The target is a nuclear transport factor 2 family protein from Streptomyces.

Target sequence: MTLSAPTPLTEHARRPRLTSARAESLVRRWHRSLTDRRPLDELTAHLTNGLRLDLPSGVVRGVEGFRRWYEAGDLLPLAGHAVALTGVDVRLLSPLHAEVTTTTITGPGAVPTRHEWWVVRQPDGPRIRTISVRQPAVAPAAARTALLSA

Starting minibinder sequence: MSDRFRGLERFVERVEYGLGRLGVSFIAELRRAETREEFDRLLEDLEEQFIAVDNRLFKIADKYDLEDEIDKLVRRVLIDVLRTARVLEARYD

Here is the predicted structure of the unmutated complex.
């Protein structure tokens, strides 16, 4: 089976190691691109083929799933109200893998939402493999109702 | 019970077995590293190989609607390998 084949001896020429700064930079820039509604191609350039978004509304798989989700336009679970991330904590697992925890504020009166990211360095640069919402934003209907009533 | 369901079960079992063997092979190679520089280089090479495997498995899993099962197996093997690698890394200081 090819999965048990000997390890390649190829060096990683021109492939900088993943660092906390690079993982944080990717995550902050990608989040900003999302909240700014940048063109789809700019967003997908930093996603793995096996992307997974664990959202309150369900799971989004792959770049095509991301395209459909992005074009549907309900970005609040990840983007928030154009507020920059208020916290970023990187745990480097290795030169190629990092776990990133972020905090953002989604809407007036909202509880801070925590997201967990899995970042991997692929041959052409770091990419986002997974984003999971850990503390979803206040339920959109309840939060929107409170906002509208105020 | 259809042969298709049995075929998919055997596919998942084969993936689990292959990933397990890959993990054991990675650790065996890391254990043989004589210097910290050799260890770091091997770990990077092995992780890149793992990422390529992850990408290939996703394409197959997506075709058969097995993404969640395969994702769980992949994450389990990766985390186990990295935990062991951190223990082995302590040998160098």
């Amino acid at each position: 089976m090819t999965l048990s084949a000997p390890t390649p001896l190829t060096e990683h020429a021109r492939r900088p190691r993943l660092t906390s700064a690079r993982a944080e930079s990717l995550v902050r820039r990608w989040h900003r691109s999302l909240t700014d509604r940048r063109p789809l191609d700019e967003l997908t350039a930093h996603l793995t083929n096996g992307l997974r978004l664990d959202l309150p509304s369900g799971v989004v798989r792959g770049v095509e799933g991301f395209r459909r989700w992005y074009e549907a336009g309900d970005l609040l679970p990840l983007a928030g109200h154009a507020v920059a991330l208020t916290g970023v904590d990187v745990r480097l697992l290795s030169p190629l893998h990092a776990e990133v925890t972020t905090t953002t504020i989604t809407g007036p009166g909202a509880v801070p939402t925590r997201h967990e990211w899995w970042v991997v360095r692929q041959p052409d640069g770091p990419r986002i493999r997974t984003i999971s919402v850990r503390q979803p934003a206040v339920a959109p209907a309840a939060a929107r109702t409170a906002l509208l009533s105020a | 019970m259809s042969d298709r369901f049995r075929g998919l079960e055997r596919f998942v079992e084969r993936v689990e077995y292959g990933l397990g063997r890959l993990g054991v092979s990675f650790i065996a190679e890391l254990r043989r590293a004589e210097t910290r520089e050799e260890f770091d280089r091997l770990l990077e090479d092995l992780e890149e190989q793992f990422i390529a495997v992850d990408n290939r498995l996703f394409k197959i899993a997506d075709k058969y609607d097995l993404e969640d099962e395969i994702d769980k197996l992949v994450r389990r093997v990766l985390i186990d390998v990295l935990r062991t690698a951190r223990v082995l890394e302590a040998r160098y200081d």

All structures and binding outcomes here are computed predictions, and none has been measured in an experiment.

## Variant 1: Phe58His

Phe58 sits in the binder's second helix and has no assignable contacts, because the starting design finds no reliable position on the target. Under Phe58His, predicted binding is essentially unaffected. The more polar ring leaves the placement just as uncertain, so the starting design remains the parent, the best design so far and the one to which substitutions are made.

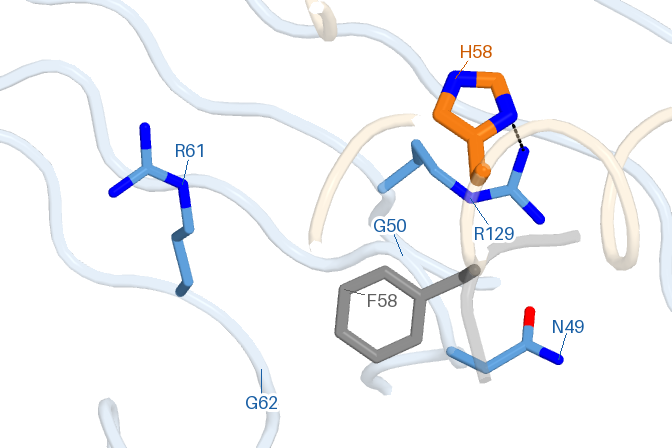
Phe58His, with the old side chain gray, the new one orange, and target residues including Asn49, Gly50 and Arg61 blue. Throughout, dashed lines are the polar contacts of just the one model drawn; the text goes by what most predictions agree on, which may be fewer bonds.

## Variant 2: Glu44Asp/Arg75Glu

This variant shortens an acid in helix 2 and reverses a charge in helix 3, both without known partners. Compared with the parent, Glu44Asp/Arg75Glu is predicted to reduce affinity, and it is dropped. There is still no dependable interface to explain why.

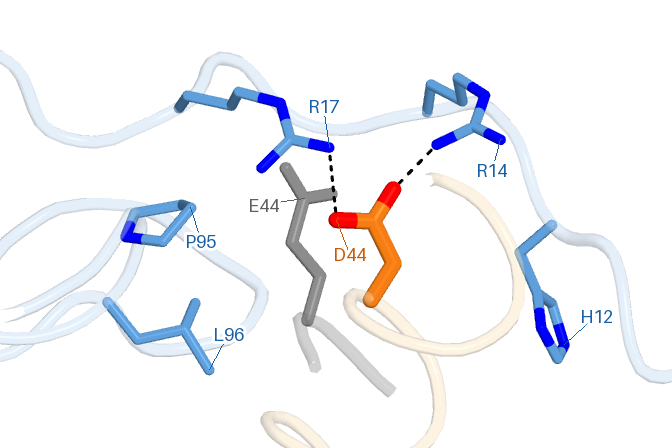
Glu44Asp, with target residues including Arg17, Pro95 and Leu96.

## Variant 3: Glu47Met

Binder Glu47, in helix 2, likewise has no defined contacts. The predicted binding outcome for Glu47Met is a large gain over the parent, and this variant takes its place.

The binder now adopts a definite position, with Met47 lying against target Ser94, Leu96 and His97, where a short loop meets its flanking strands. Burying a carboxylate means stripping away tightly held water, so a flexible, nonpolar methionine probably suits this patch much better.

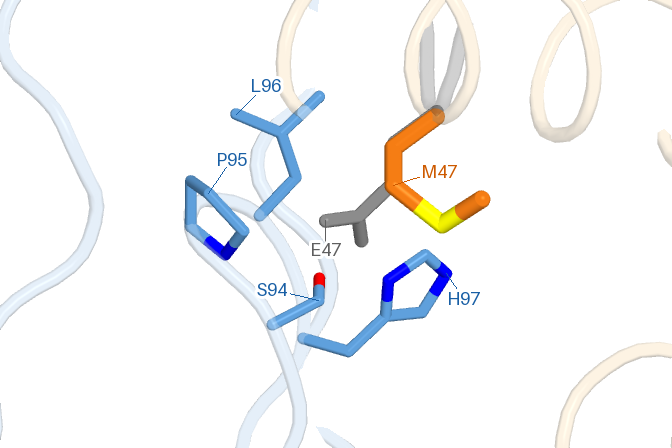
Glu47Met, with target Ser94, Pro95, Leu96 and His97.

## Variant 4: Asn55Tyr

Asn55, further along binder helix 2, hydrogen bonds to target Gln122. Asn55Tyr makes the binder bind far worse in the prediction and is discarded.

The tyrosine rests against target Asn49 without that hydrogen bond, while binder Asp71 picks up a salt bridge to target Arg52. The ring may be too bulky for this spot, nudging the binder out of its earlier fit.

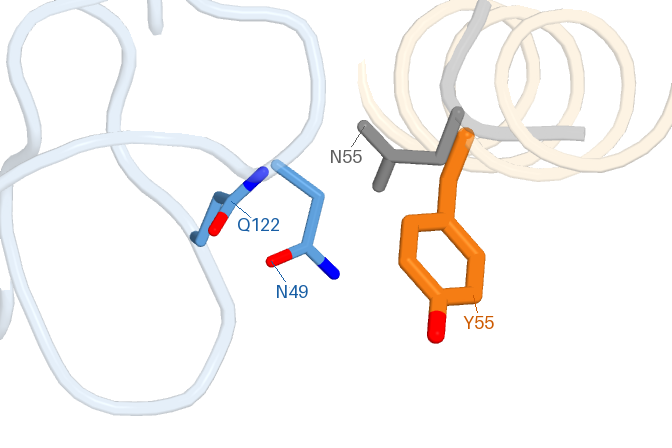
Asn55Tyr, with target Asn49 and Gln122.

## Variant 5: Leu78His

Leu78, in binder helix 3, nestles against the target strand residues His97 and Trp118. If the binder carries Leu78His, it is expected to bind much less strongly, so the parent stays.

Histidine keeps both neighbours and even hydrogen bonds to His97. Elsewhere, however, binder Met47 and Leu82 lose touch with target Ser94. Binder Gln49 reaches target Ala5, and target Arg52 pairs with binder Asp71 but also lies near the like charge of binder Arg75. A polar ring seems to disturb the wider fit more than a hydrogen bond can repay.

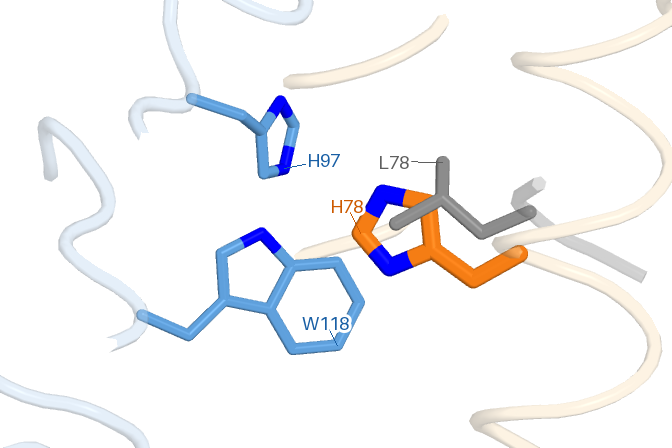
Leu78His, with target His97 and Trp118.

## Variant 6: Glu48Thr/Leu78Tyr

Binder Glu48, in helix 2, touches target His12 and Leu96 and forms a salt bridge with Arg121, while binder Leu78 meets target His97 and Trp118. With Glu48Thr/Leu78Tyr, the modelled binder appears to bind far less tightly, and neither change is kept.

It can no longer be placed reliably. Losing the acid or crowding the leucine's site with a ring could each be responsible.

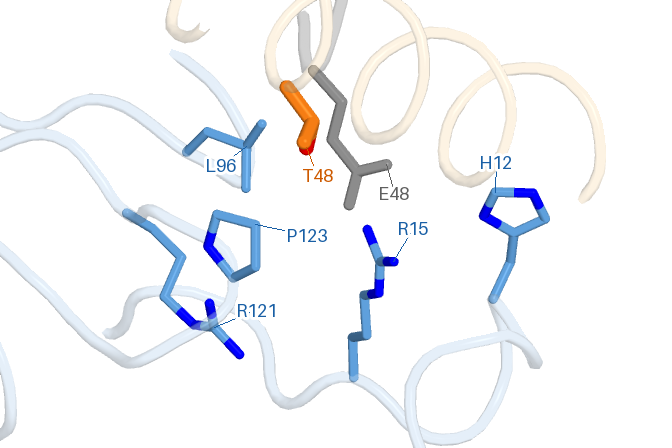
Glu48Thr, with target residues including His12, Leu96 and Arg121.

## Variant 7: Asp54Ser/Phe58Leu

In binder helix 2, Asp54 forms a salt bridge with target Arg129, and Phe58 covers the target loop at Asn49 and Gly50. Under Asp54Ser/Phe58Leu, predicted binding is far worse, and the parent stands.

The docking becomes uncertain. Serine cannot supply the charge that pairs with Arg129, a plausible cost, although its effect cannot be separated from removal of the ring.

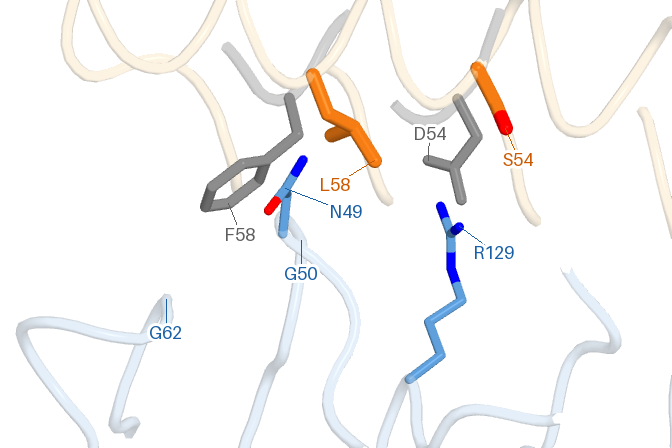
Asp54Ser/Phe58Leu, with target Asn49, Gly50, Gly62 and Arg129.

## Variant 8: Met47Ala/Arg86Asn

Binder Met47 lies against target Ser94, Leu96 and His97, whereas Arg86 in helix 3 only grazes target Leu92 and Leu93. Compared with the parent, Met47Ala/Arg86Asn is predicted to reduce affinity sharply and is set aside.

No clear binding arrangement survives. Alanine is the likelier culprit, since it removes most of the side chain that first settled the binder, but Arg86Asn may contribute.

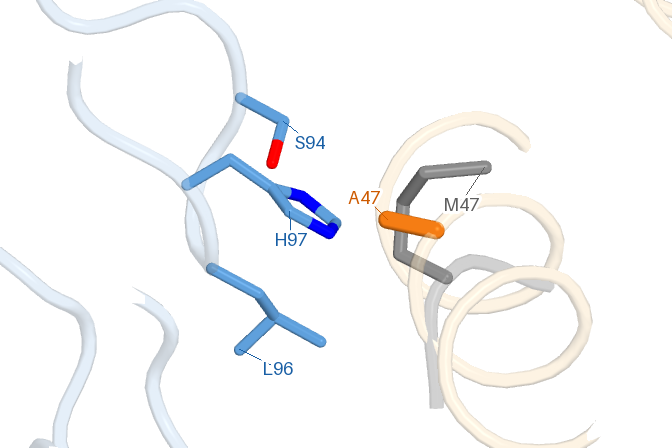
Met47Ala, with target Ser94, Leu96 and His97.

## Variant 9: Glu44Ile/Gln49Arg

In binder helix 2, Glu44 forms a salt bridge with target Arg17 and touches Pro95, while binder Gln49 has no consistent partner. The predicted outcome for Glu44Ile/Gln49Arg is a gain in binding, making it the new parent.

Ile44 sits against both Arg17 and Pro95, and Arg49 makes no lasting contact. Binder Glu48 loses its salt bridge to target Arg121, and binder Asn55 trades its hydrogen bond with target Gln122 for contact with Asn49. Nonpolar packing by isoleucine plausibly outweighs these losses, though it is not tested alone.

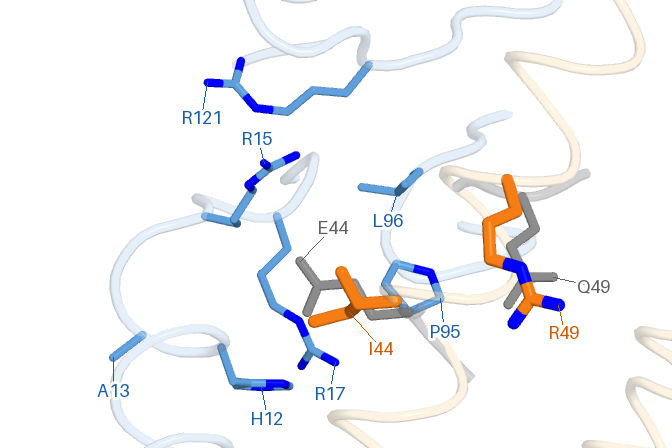
Glu44Ile/Gln49Arg, with target residues including Arg15, Arg17 and Pro95.

## Variant 10: Phe58Tyr/Leu78Met

Binder Phe58 now contacts target Asn49, Gly50 and Gly62, and binder Leu78 still meets target His97 and Trp118. Phe58Tyr/Leu78Met makes computed binding worse and is not carried forward.

Tyrosine stays on Asn49 and Gly50 and hydrogen bonds to the Gly62 backbone, while methionine keeps the leucine's partners. These contacts do not explain the loss.

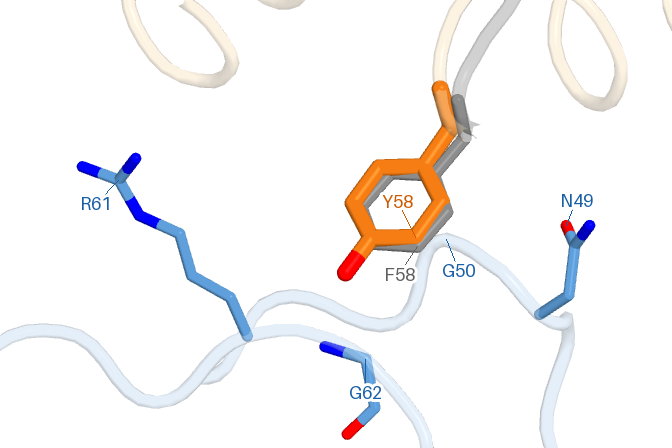
Phe58Tyr, with target Asn49, Gly50, Arg61 and Gly62.

## Variant 11: Arg41Glu/Asn55Asp

In binder helix 2, Arg41 brushes target Leu9 and Asn55 leans on target Asn49. If the binder receives Arg41Glu/Asn55Asp, it is expected to bind more strongly, and both substitutions pass into the parent.

Asp55 stays against Asn49 and now hydrogen bonds to its backbone and side chain, a role that suits a compact, strong acceptor. Glu41 only skims target His12 and Arg15, but a negative charge may be welcome near this arginine-rich loop. Either change could supply the gain.

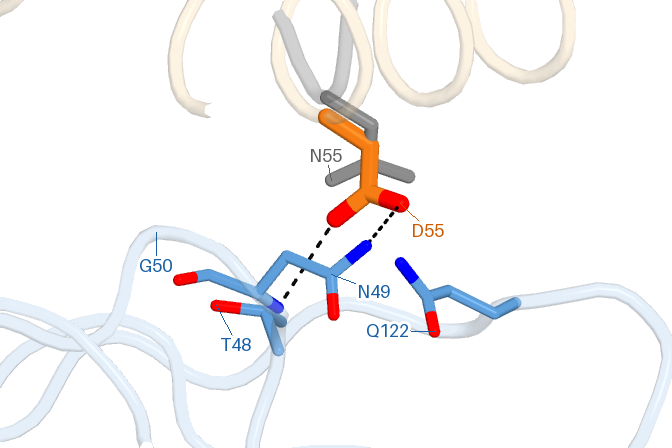
Asn55Asp, with target Thr48, Asn49, Gly50 and Gln122.

## Variant 12: Ile51Trp/Asp68Leu

Ile51 in binder helix 2 fits against target Leu96, His97 and Val120, and Asp68 in helix 3 forms salt bridges with target Arg52 and Arg61. With Ile51Trp/Asp68Leu, the binder is predicted to hold far less tightly, so the parent is retained.

The variant has no trustworthy placement. Tryptophan may overfill the isoleucine's site, and leucine cannot pair with the arginines' charges. Either might be enough.

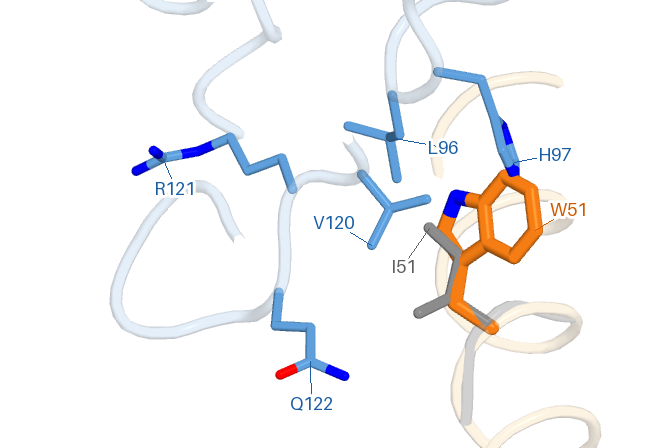
Ile51Trp, with the variant laid onto the parent's pose and target residues including Leu96, His97 and Val120.

## Variant 13: Phe58Gly/Asp62Val

Binder Phe58 spans target Asn49, Gly50 and Gly62, while Asp62, a turn further along helix 2, has no regular partner. Under Phe58Gly/Asp62Val, predicted binding is better, and the variant becomes the parent.

Gly58 has only slight contact with Asn49 and Gly50, but Val62 now presses against target Arg61 and Gly62, and binder Lys59 reaches Asn49. The ring is apparently dispensable in this combination, perhaps because its neighbours take over the packing.

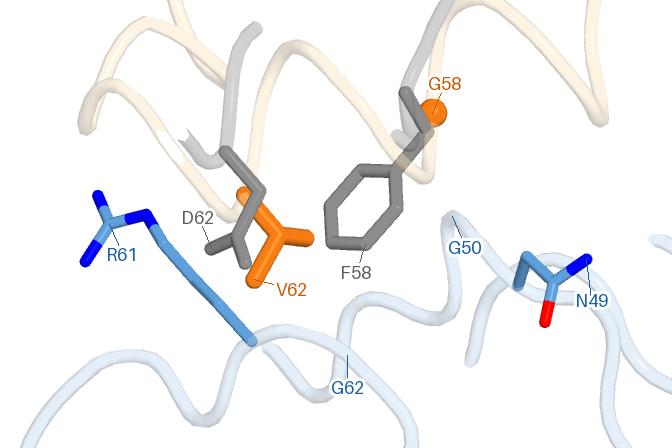
Phe58Gly/Asp62Val, with target Asn49, Gly50, Arg61 and Gly62.

## Variant 14: Arg21Gly/Glu48Asp

Arg21 in binder helix 1 makes no persistent target contact, while binder Glu48 now forms a salt bridge with target Arg15 and touches Leu96. Compared with the parent, Arg21Gly/Glu48Asp is predicted to roughly preserve affinity, and it is not adopted.

The shorter Asp48 loses the salt bridge and only grazes target Leu96 and Pro123. This suggests that the bridge adds little, as is common for charge pairs competing with water.

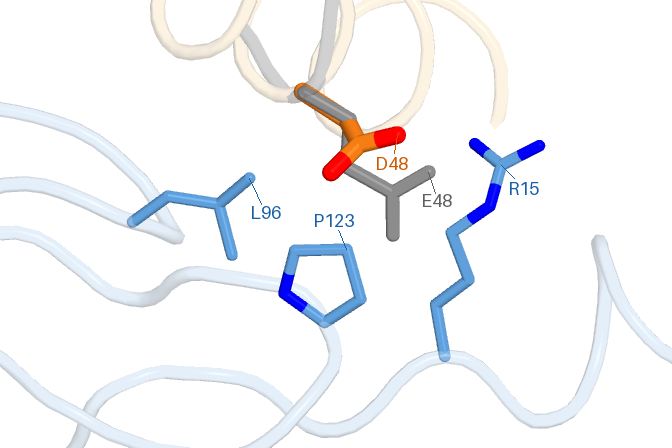
Glu48Asp, with target Arg15, Leu96 and Pro123.

## Variant 15: Glu67Leu/Asp71Thr

These acids in binder helix 3 form salt bridges, Glu67 with target Arg61, which it also lies against, and Asp71 with target Arg129. The predicted outcome for Glu67Leu/Asp71Thr is a gain in binding over the parent, and both are carried forward.

Leu67 settles against target Gly50, Arg52 and Arg61, while Thr71 touches and hydrogen bonds to Arg129. Binder Asp54 also gains packing with Arg129, and binder Glu41 with target Ala13. Arginine offers a hydrocarbon stem as well as a charge, and closer packing along these side chains may be worth more than the lost bridges. The credit belongs to the pair.

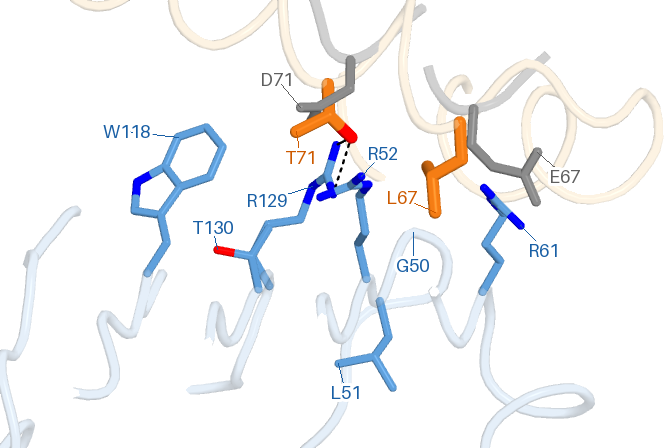
Glu67Leu/Asp71Thr, with target residues including Gly50, Arg52, Arg61 and Arg129.

## Variant 16: Leu67His

Binder Leu67 occupies the patch formed by target Gly50, Arg52 and Arg61. Leu67His makes the binder bind worse in the prediction, so leucine stays.

Histidine keeps those neighbours and adds hydrogen bonds to Arg52 and the target backbone at Gly50 and Leu51. However, binder Glu41 loses its packing with target Ala13, as does binder Thr71 with target Arg129. The site probably prefers a nonpolar shape, since new hydrogen bonds may merely replace ones made with water.

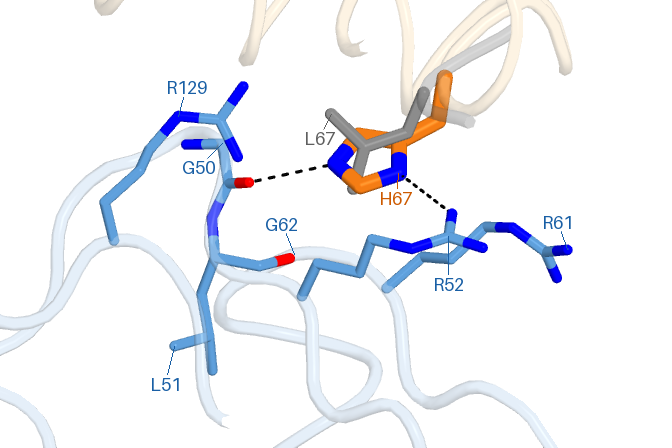
Leu67His, with target residues including Gly50, Leu51, Arg52 and Arg61.

## Variant 17: Gly58Ala/Asp68Glu

Binder Gly58 lightly contacts target Asn49 and Gly50, and binder Asp68 pairs with target Arg52 and Arg61. If edited by Gly58Ala/Asp68Glu, the binder is expected to bind about as strongly, and the parent is unchanged.

Ala58 just brushes target Gly50 and Arg129, while Glu68 keeps the salt bridges and lies along Arg52. Binder Asp65 gains a bridge to Arg61, but binder Glu41 and Asp54 lose packing with target Ala13 and Arg129, respectively. These small shifts may cancel.

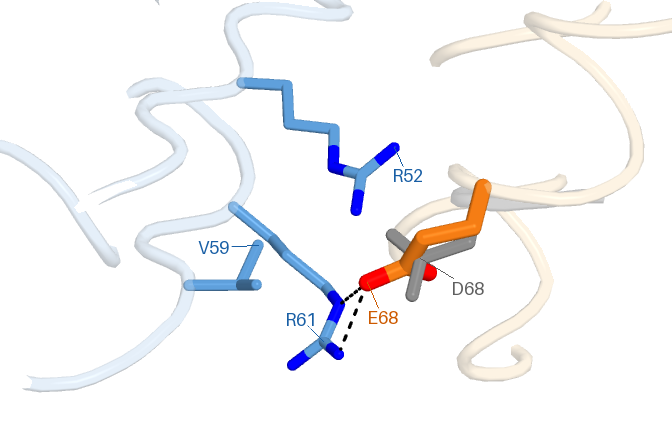
Asp68Glu, with target Arg52, Val59 and Arg61.

## The final design

The best design overall is variant 15, which has a confidently modelled interface and far better predicted binding than the start. It carries Arg41Glu/Glu44Ile/Glu47Met/Gln49Arg/Asn55Asp/Phe58Gly/Asp62Val/Glu67Leu/Asp71Thr.

Final sequence: MSDRFRGLERFVERVEYGLGRLGVSFIAELRRAETREEFDELLIDLMERFIAVDDRLGKIAVKYDLLDEITKLVRRVLIDVLRTARVLEARYD

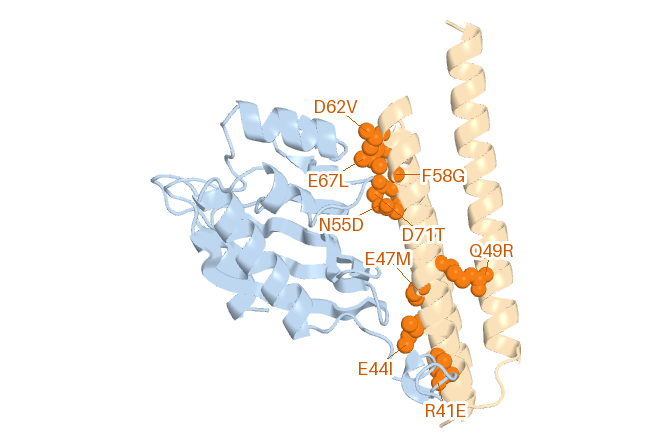
The final complex, with the target pale blue, the binder pale orange, and side chains that differ from the start as orange spheres.

## What this target wants

The predictions favor nonpolar side chains on binder helices 2 and 3 around the target's Leu93 to His97 segment and its neighbours Trp118 and Val120. Binder Met47 and Leu78 have the clearest support, from single substitutions, with Leu43, Ile44, Ile51 and Leu82 completing the surface.

Beside this patch, the favored binder uses short polar groups: Asp55 for target Asn49 and Gln122, and Asp54 and Thr71 for target Arg129. Around target Arg52 and Arg61, it combines packing from Val62 and Leu67 with an acid at position 68. Binder position 58 can be small when Val62 is present, and either acid appears acceptable at 48 and 68.

The predictions disfavor glutamate at binder position 47, tyrosine at 55, and histidine at 67 or 78. Paired substitutions warn, less certainly, against shrinking Met47, enlarging Ile51, otherwise replacing Leu78, or removing the acids at 54 and 68. Where a leucine already fits, the predictions favor keeping it over adding hydrogen bonds.